The target is the cell division protein DivIVA, from the Terrabacteria group.

Target sequence: MSNFFPTVGFFRKGYNKDEVDAFFKQARAVYEGDRASLGITSEQVRRTVFAFKRRGYDPAVVDAALDRLESAFISSERANHVAVNGEDVWLDHVADRATTLYPRLVRPLGSRFAHPEAKERGYRVEEVDAFLDRIARFFDDEEKLTADEIRQLTFPSAKGGDAYLEGPVDAYLSRAIDILLSIE

Starting minibinder: MSELNIEKFYSKFKGFTVRKLLAQQLDFFKSLGIELDVENMSEEELEEAMEIYDAYIDEEFEREELERMEEIKRKYGDPENVRISRRRRKRRR

Computed backbone of the complex, before any changes:
């Protein structure tokens, strides 16, 4: 028997091993240049989700591997694009993807994302706003910021108007990671 | 604290400008009945066009995330069956 990752204990849930194994097998084949028709990109690595299952793979270990895979795919995509089209064209494409970041960086505090329903939980507004202000300072050349810092970021929970919806915040920060990795 | 503006934001991307960005979006504006002449537009006109484009991008971003959430719900059902949010703070054991 061969496990790609450590599993969690009997009483805990981790990622479904079959789903994880299938994804990483496909991703490795694409990264090694075996088949363009397999079609996994850095975006798909970033967007992948796995079901929880008893005795599944340890989520922290799999998440770290996904982060490394994402970085490797972006690096390869950049190298290939630059070899064909040049760095200026690559940066134009990155800038176009970055357009989604700007509007929310300049929005008033408390208004940067939609709020959950009154009883639904989300990420606490104060901490999300503070981090977006840090992203703004990065673009204003006032502060450094790395993809790893965004990857390690967590927020306290809050309800209703004291929170932002988690999905849009996570998607926004994932785009920020993409941009940071693409211009390093 | 400095106030970020759109020109400063795009300065991270060598050679990219608002004029260049809008030149790449002519089909979007044409679909709204707006013909841009990016080479002859004033800075004020460029800013106004960018406000329209920013609003569209904001709406598209939210629409795409909503579609993704619905796709995950169709495939996995109950959201607790998948890990969607990595950033919830947990107290360490």
């Amino acid at each position: 028997m061969s496990n790609f990752f450590p599993t969690v204990g009997f009483f805990r849930k981790g990622y479904n091993k079959d789903e994880v194994d299938a994804f990483f097998k496909q991703a490795r084949a694409v990264y090694e240049g075996d088949r363009a028709s397999l079609g996994i990109t850095s975006e798909q690595v970033r967007r992948t989700v796995f079901a929880f299952k008893r005795r599944g793979y340890d989520p922290a270990v799999v998440d770290a591997a996904l982060d490394r895979l994402e970085s490797a795919f972006i690096s390869s995509e950049r190298a290939n694009h630059v070899a064909v089209n040049g760095e200026d064209v690559w940066l134009d494409h990155v800038a176009d993807r970055a357009t989604t970041l700007y509007p929310r960086l300049v929005r008033p505090l408390g208004s940067r994302f939609a709020h959950p329903e009154a009883k639904e939980r989300g990420y606490r507004v104060e901490e999300v706003d503070a981090f977006l202000d840090r992203i703004a300072r990065f673009f204003d050349d006032e502060e450094k910021l790395t993809a790893d810092e965004i990857r390690q970021l967590t927020f306290p929970s809050a309800k209703g108007g004291d929170a932002y919806l988690e999905g849009p915040v996570d998607a926004y920060l994932s785009r920020a990671i993409d941009i940071l990795l693409s211009i390093e | 604290m400095s106030e970020l503006n759109i020109e400063k934001f795009y300065s991270k991307f060598k050679g990219f400008t608002v004029r260049k960005l809008l030149a790449q979006q002519l089909d979007f504006f044409k679909s709204l009945g707006i013909e841009l002449d990016v080479e002859n537009m004033s800075e004020e006109e460029l800013e106004e066009a960018m406000e329209i484009y920013d609003a569209y991008i904001d709406e598209e971003f939210e629409r795409e995330e909503l579609e993704r959430m619905e796709e995950i719900k169709r495939k996995y059902g109950d959201p607790e069956n998948v890990r969607i949010s990595r950033r919830r703070r947990k107290r360490r054991r």

All structures and binding effects here are model predictions, so experiments might show something different.

Q: Do the swaps F61D and R87F make this a weaker binder?

A: Yes, it is predicted to be weaker. In binder helix 3, F61 lies against target T100, R104, A171 and Y172, and aspartate trades that cover for salt bridges to R104 and R175. In the binder's tail, phenylalanine reaches target R151, S174 and I177 but cannot replace R87's salt bridge to D170. The start remains the working design.

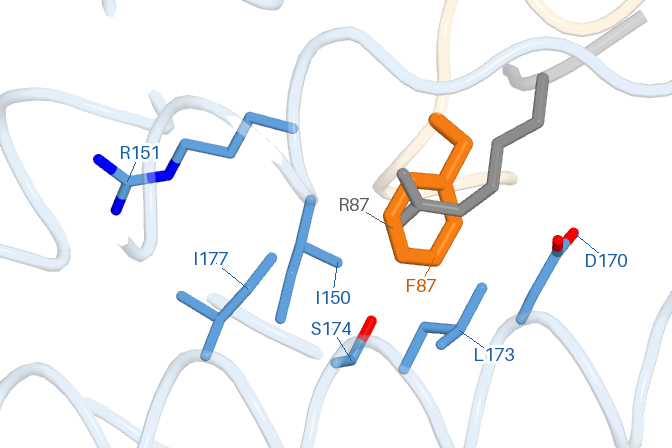
R87F near target R151, D170 and I177, with the old binder laid onto the new pose, the old side chain gray, the new one orange and target residues blue. These views use one predicted model apiece and draw its polar contacts as dashes; the text follows the consensus of the predictions, so the two can differ.

Q: How does the K20W, F61Y variant fare against the working design?

A: It fares far worse in the prediction. In helix 2, tryptophan touches target T99 but gives up K20's salt bridge to D92. Y61 hydrogen-bonds to target R175 and leaves the patch that phenylalanine covered. The whole pose shifts, so neither swap can be blamed alone.

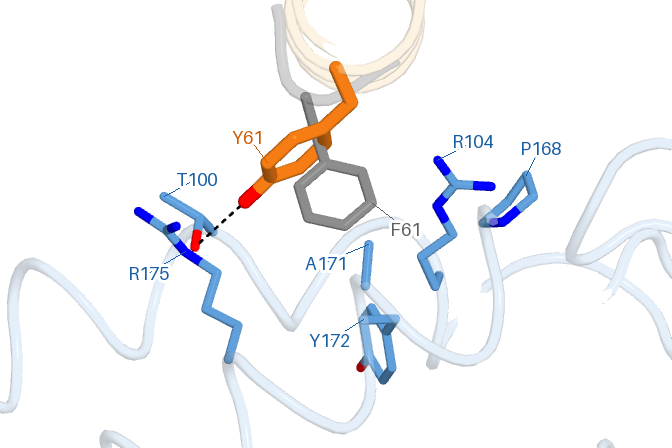
F61Y among target T100, R104, Y172 and R175.

Q: Is V18I with R87K an upgrade?

A: Yes, a predicted upgrade, and it becomes the working design. Position 18, in helix 2, has no lasting target contact before or after. K87 lets go of the pocket around target Y123, F155 and D170, but binder R88 now occupies it, and binder R83 gains a hydrogen bond to the target's T48 backbone. A better-seated tail may explain the gain.

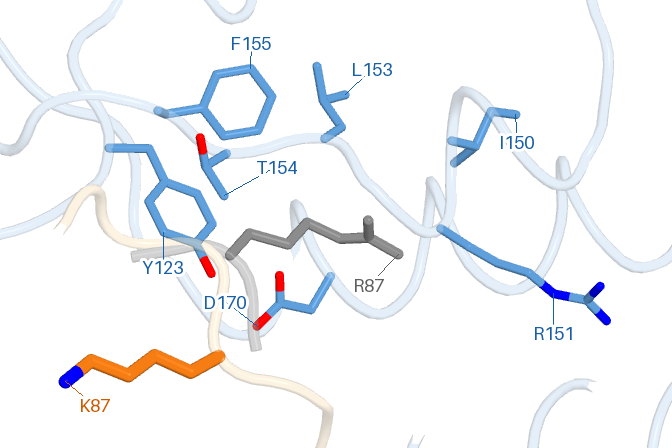
R87K near target Y123, F155 and D170.

Q: How would F13Y and R88E change the interaction?

A: They would be expected to weaken it, and the pose changes. F13, just after helix 1, sits in a greasy target pocket. Tyrosine hydrogen-bonds to target A95 and T99 but loses V94, I179 and I183. R88E replaces a salt bridge and several backbone hydrogen bonds with a negative charge beside target D170, which probably repels it.

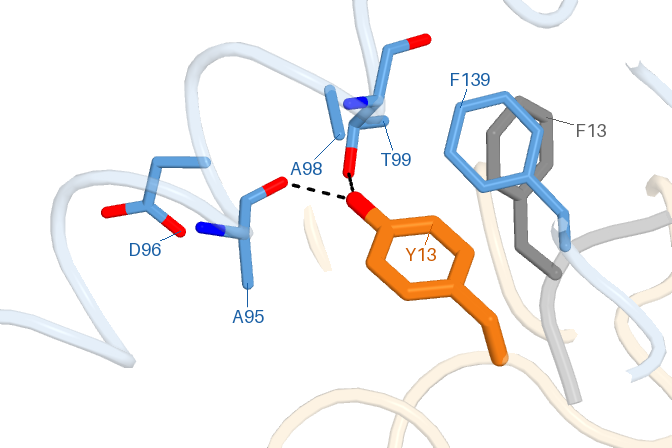
F13Y near target A95, T99 and F139, with the old binder laid onto the new pose.

Q: Would you keep the L66E, R68E variant or drop it?

A: Drop it; predicted binding suffers badly. Both positions are in helix 3, where L66 only grazes target P168. R68 hydrogen-bonds to the backbone of target R47 despite their like charges. E68 makes a salt bridge with R47, but the backbone bond goes, as does binder E65's bridge to R47, and the pose shifts.

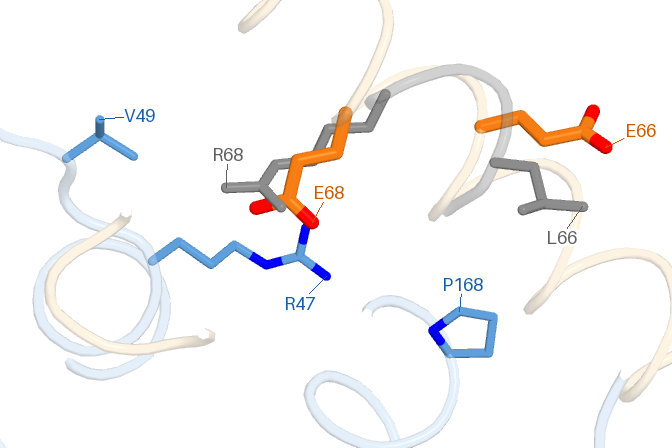
R68E and L66E near target R47, V49 and P168.

Q: Is the L66A, R68K variant worth synthesizing for tighter binding?

A: No, it is predicted to bind worse. Alanine loses the faint touch on target P168, and lysine keeps the charge but has no stable hold on target R47. This suggests that arginine's reach and hydrogen-bonding group matter more than its charge.

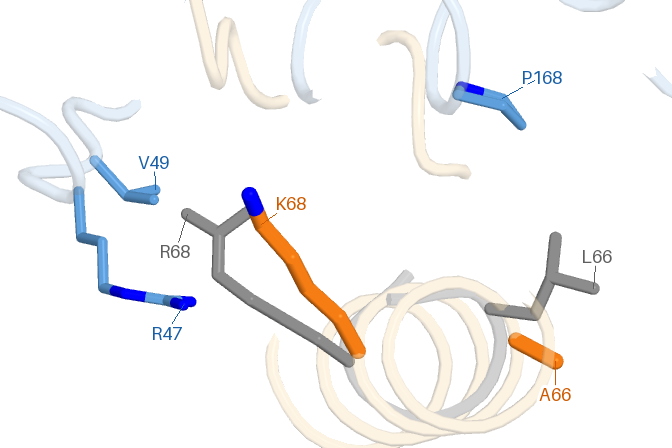
R68K and L66A near target R47, V49 and P168.

Q: Do N5T and R89M make this a weaker binder?

A: Yes, much weaker in the model. Position 5, just before helix 1, brushes target Y102 either way. The visible loss is in the tail, where R89 forms a salt bridge with target E166 and a hydrogen bond to the R121 backbone. Uncharged methionine finds no regular partner.

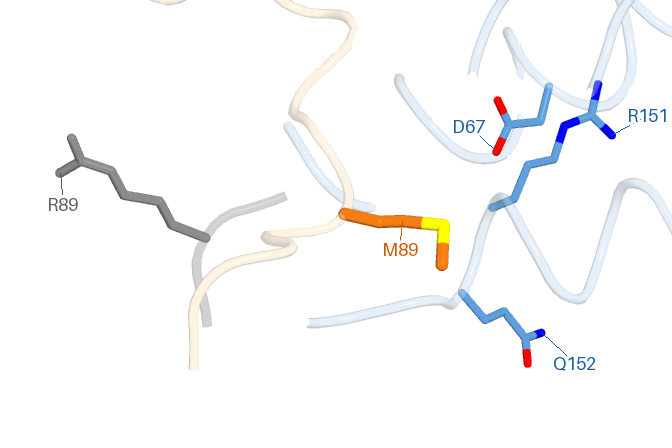
R89M with target D67, R151 and Q152, the old binder laid onto the new pose.

Q: How does the E51W, R68Q variant compare with the working design?

A: Its computed binding is far worse. In helix 3, E51 hardly reaches target Y102, and tryptophan makes no lasting contact. Q68 still hydrogen-bonds to target R47, so the local contacts explain little. Farther off, binder R83 and S85 lose hydrogen bonds to target Y15 and D170, hinting at a disturbed tail.

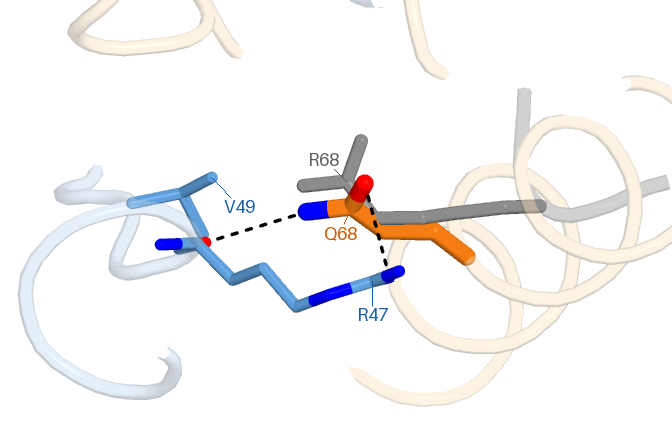
R68Q beside target R47 and V49.

Q: Is R68I with R89L an upgrade?

A: No, a predicted downgrade, with a different pose. I68 rests against target R47 but its side chain cannot hydrogen-bond, and L89 loses target E166 and R121. Both swaps remove polar links without finding a new hydrophobic pocket.

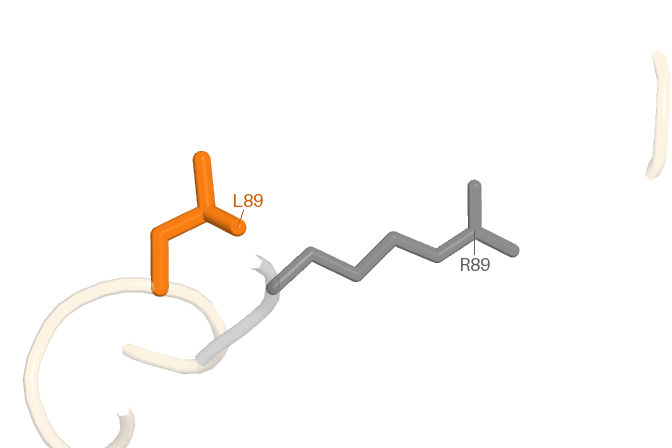
R89L, with the old binder laid onto the new pose and no target residue close enough to draw.

Q: How would D58E and R68N change the interaction?

A: They would weaken it greatly, according to the model. In helix 3, E58 preserves the salt bridges to target R104 and R107 but loses P103. Asparagine at 68 seems too short to hold target R47, and binder S85 also loses its bond to target D170.

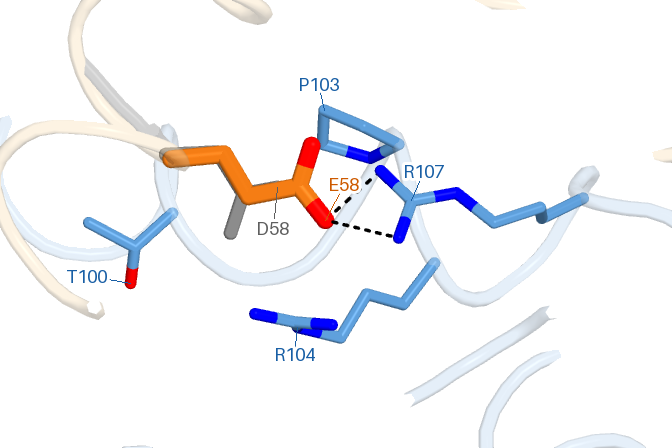
D58E near target P103, R104 and R107.

Q: Would you keep the Q24R, D54L variant or drop it?

A: Keep it as the new working design; predicted binding improves. In helix 2, Q24 has no consistent partner, whereas arginine hydrogen-bonds to target H93 and forms a salt bridge with D96. In helix 3, D54 lies against target T99 and P103, while leucine covers Y102 and P103, rings that suit a nonpolar neighbour. Either swap or both could supply the gain.

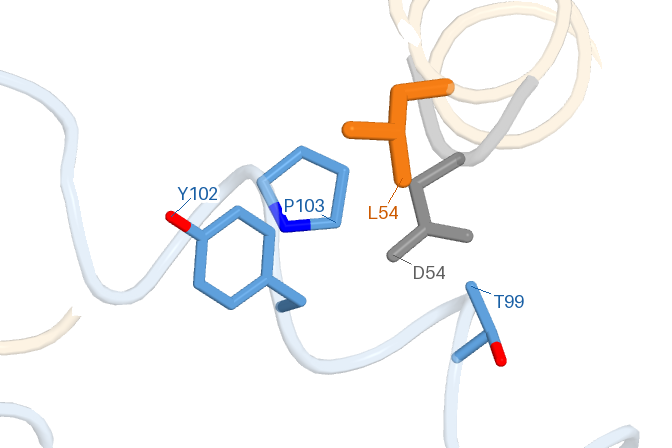
D54L beside target T99, Y102 and P103.

Q: Is the F9H, K12L variant worth synthesizing for tighter binding?

A: No, the model expects it to bind worse. In helix 1, F9 nestles among target A98, L101, Y102, L105 and F139. The more polar histidine leaves them to hydrogen-bond with D140. L12 stays against target F138 and F139 but forfeits the salt bridge to D141. The new hydrogen bonds apparently do not repay these losses.

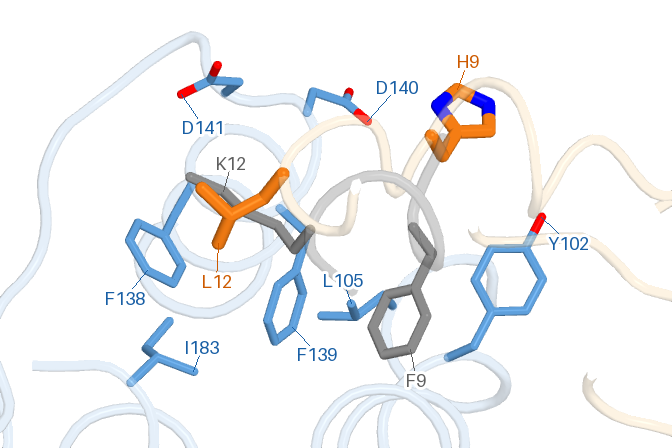
F9H and K12L near target Y102, L105, F139, D140 and D141.

Q: Do Y53W and F61R make this a weaker binder?

A: Not weaker, just about equivalent in the prediction, so the working design stands. Either ring at 53, in helix 3, only skims target T99. R61 abandons target R104, P168, A171 and Y172 and sits by the like-charged R175. The contacts do not explain why this costs so little.

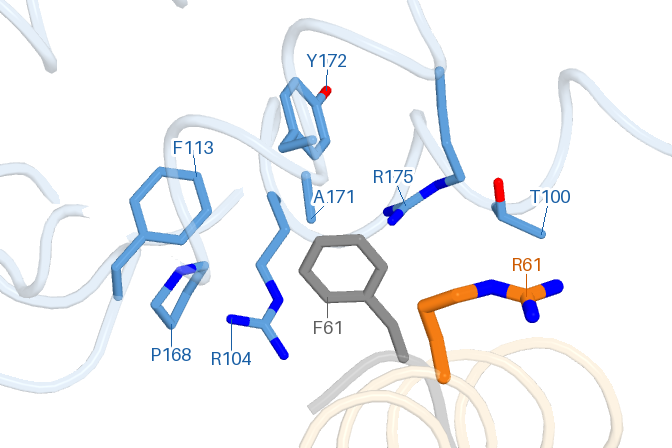
F61R among target R104, P168, Y172 and R175.

Q: How does the S11G, N81Q variant fare against the working design?

A: It is predicted to fare far worse. G11 gains a backbone hydrogen bond to target F139, but glycine may loosen helix 1, and binder F9 and F13 lose contact with target L101 and I179, respectively. In the tail, Q81 loses N81's backbone pairing with target F52.

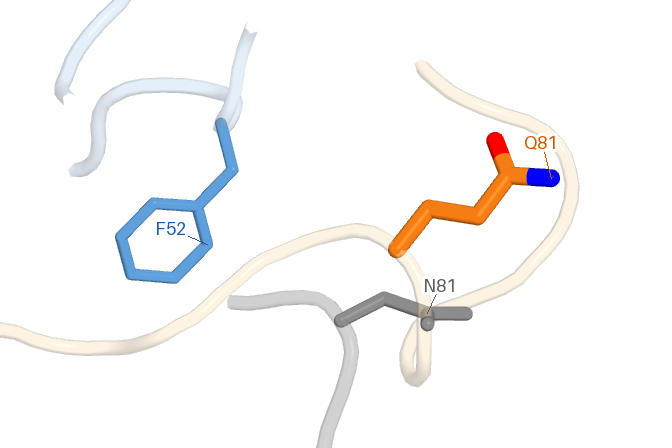
N81Q beside target F52.

Q: Is F9W with R24Q an upgrade?

A: No, the model makes it a downgrade. W9 retains most of the hydrophobic site and hydrogen-bonds to target D140, but binder L4 and I6 lose contacts, perhaps crowded by the larger ring. Returning to glutamine at 24 gives up the bonds to target H93 and D96.

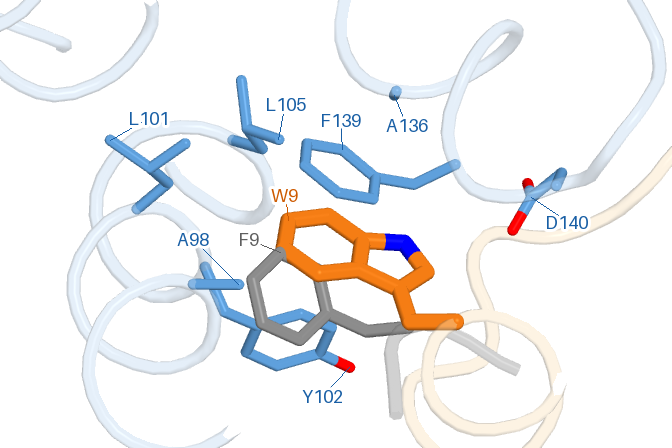
F9W among target L101, Y102, L105, F139 and D140.

Q: How would Q25Y and N81W change the interaction?

A: They are predicted to change it little, and neither is carried forward. In helix 2, Y25 preserves glutamine's hydrogen bond to target D96. W81 keeps the backbone pairing with target F52 and spreads over K13, K53 and R54. Binder V82 loses target V49 and A51, possibly offsetting the added surface.

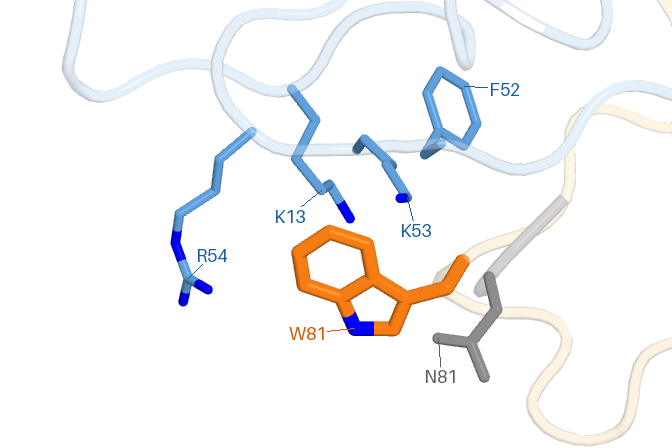
N81W beside target K13, F52, K53 and R54.

Q: Would you keep the I6Q, F16L variant or drop it?

A: Drop it; computed binding falls sharply. Q6, in helix 1, contacts target Y102 much as isoleucine does. In the following loop, F16 lies against target D92 and A95, which the smaller leucine scarcely reaches. That modest change does not fully explain so large a drop.

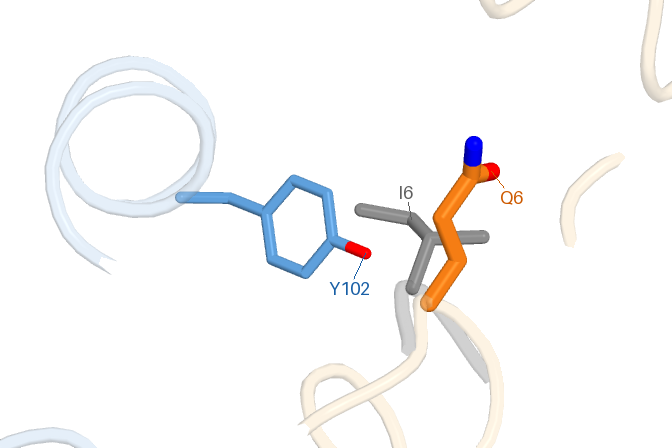
I6Q beside target Y102.

Q: Is the S85H, R89T variant worth synthesizing for tighter binding?

A: Probably not; predicted binding looks about unchanged. In the tail, H85 touches target D170 and A171 but loses serine's hydrogen bond to D170. T89 gives up the salt bridge to target E166 while also removing a positive charge beside R121. That bridge therefore seems dispensable in this setting.

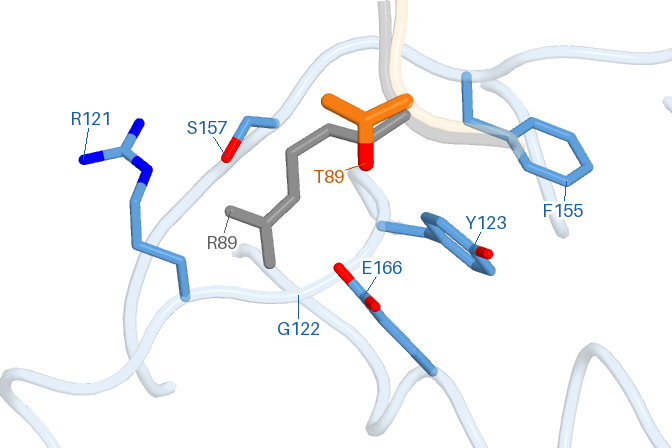
R89T near target R121, F155, S157 and E166.

The best design overall carries V18I, Q24R, D54L and R87K. It is predicted to bind far better than the start, with a confidently modelled interface.

Final sequence: MSELNIEKFYSKFKGFTIRKLLARQLDFFKSLGIELDVENMSEEELEEAMEIYLAYIDEEFEREELERMEEIKRKYGDPENVRISRKRRKRRR

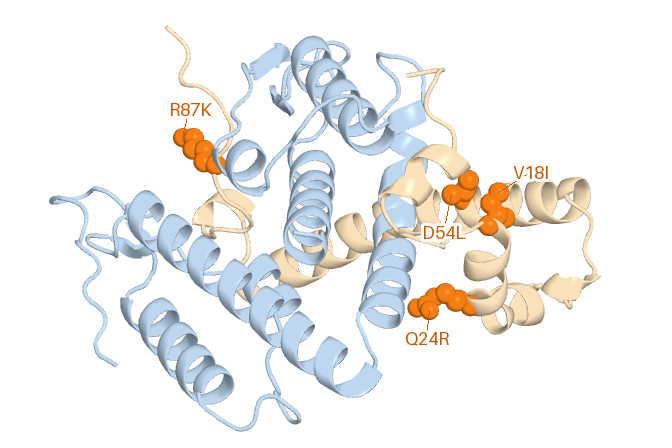
The final complex, with the target pale blue, the binder pale orange and side chains that differ from the start as orange spheres.

The predictions favor hydrophobic side chains on the target surface formed by A98, L101, Y102, L105 and F139, with phenylalanine at binder positions 9 and 13, supported by L4 and F16. Leucine at 54 suits target Y102 and P103. Around these, they favor complementary charges: binder K12 with target D141, K20 with D92, R24 with D96, and D58 with R104 and R107.

Farther along, they favor arginine at binder position 68, since every variant replacing it loses ground. The tail does best with backbone pairing from position 81 to target F52, R83 and R86 against target D63 and D67, and an arginine, here R88, in the pocket at target D170. Binder positions 53, 61, 81, 85 and 89 tolerate some substitutions.

They disfavor more polar or bulkier rings at binder positions 9 and 13, an acid at 88, and long hydrophobic side chains at 89. Because every variant pairs two swaps, each preference remains an inference.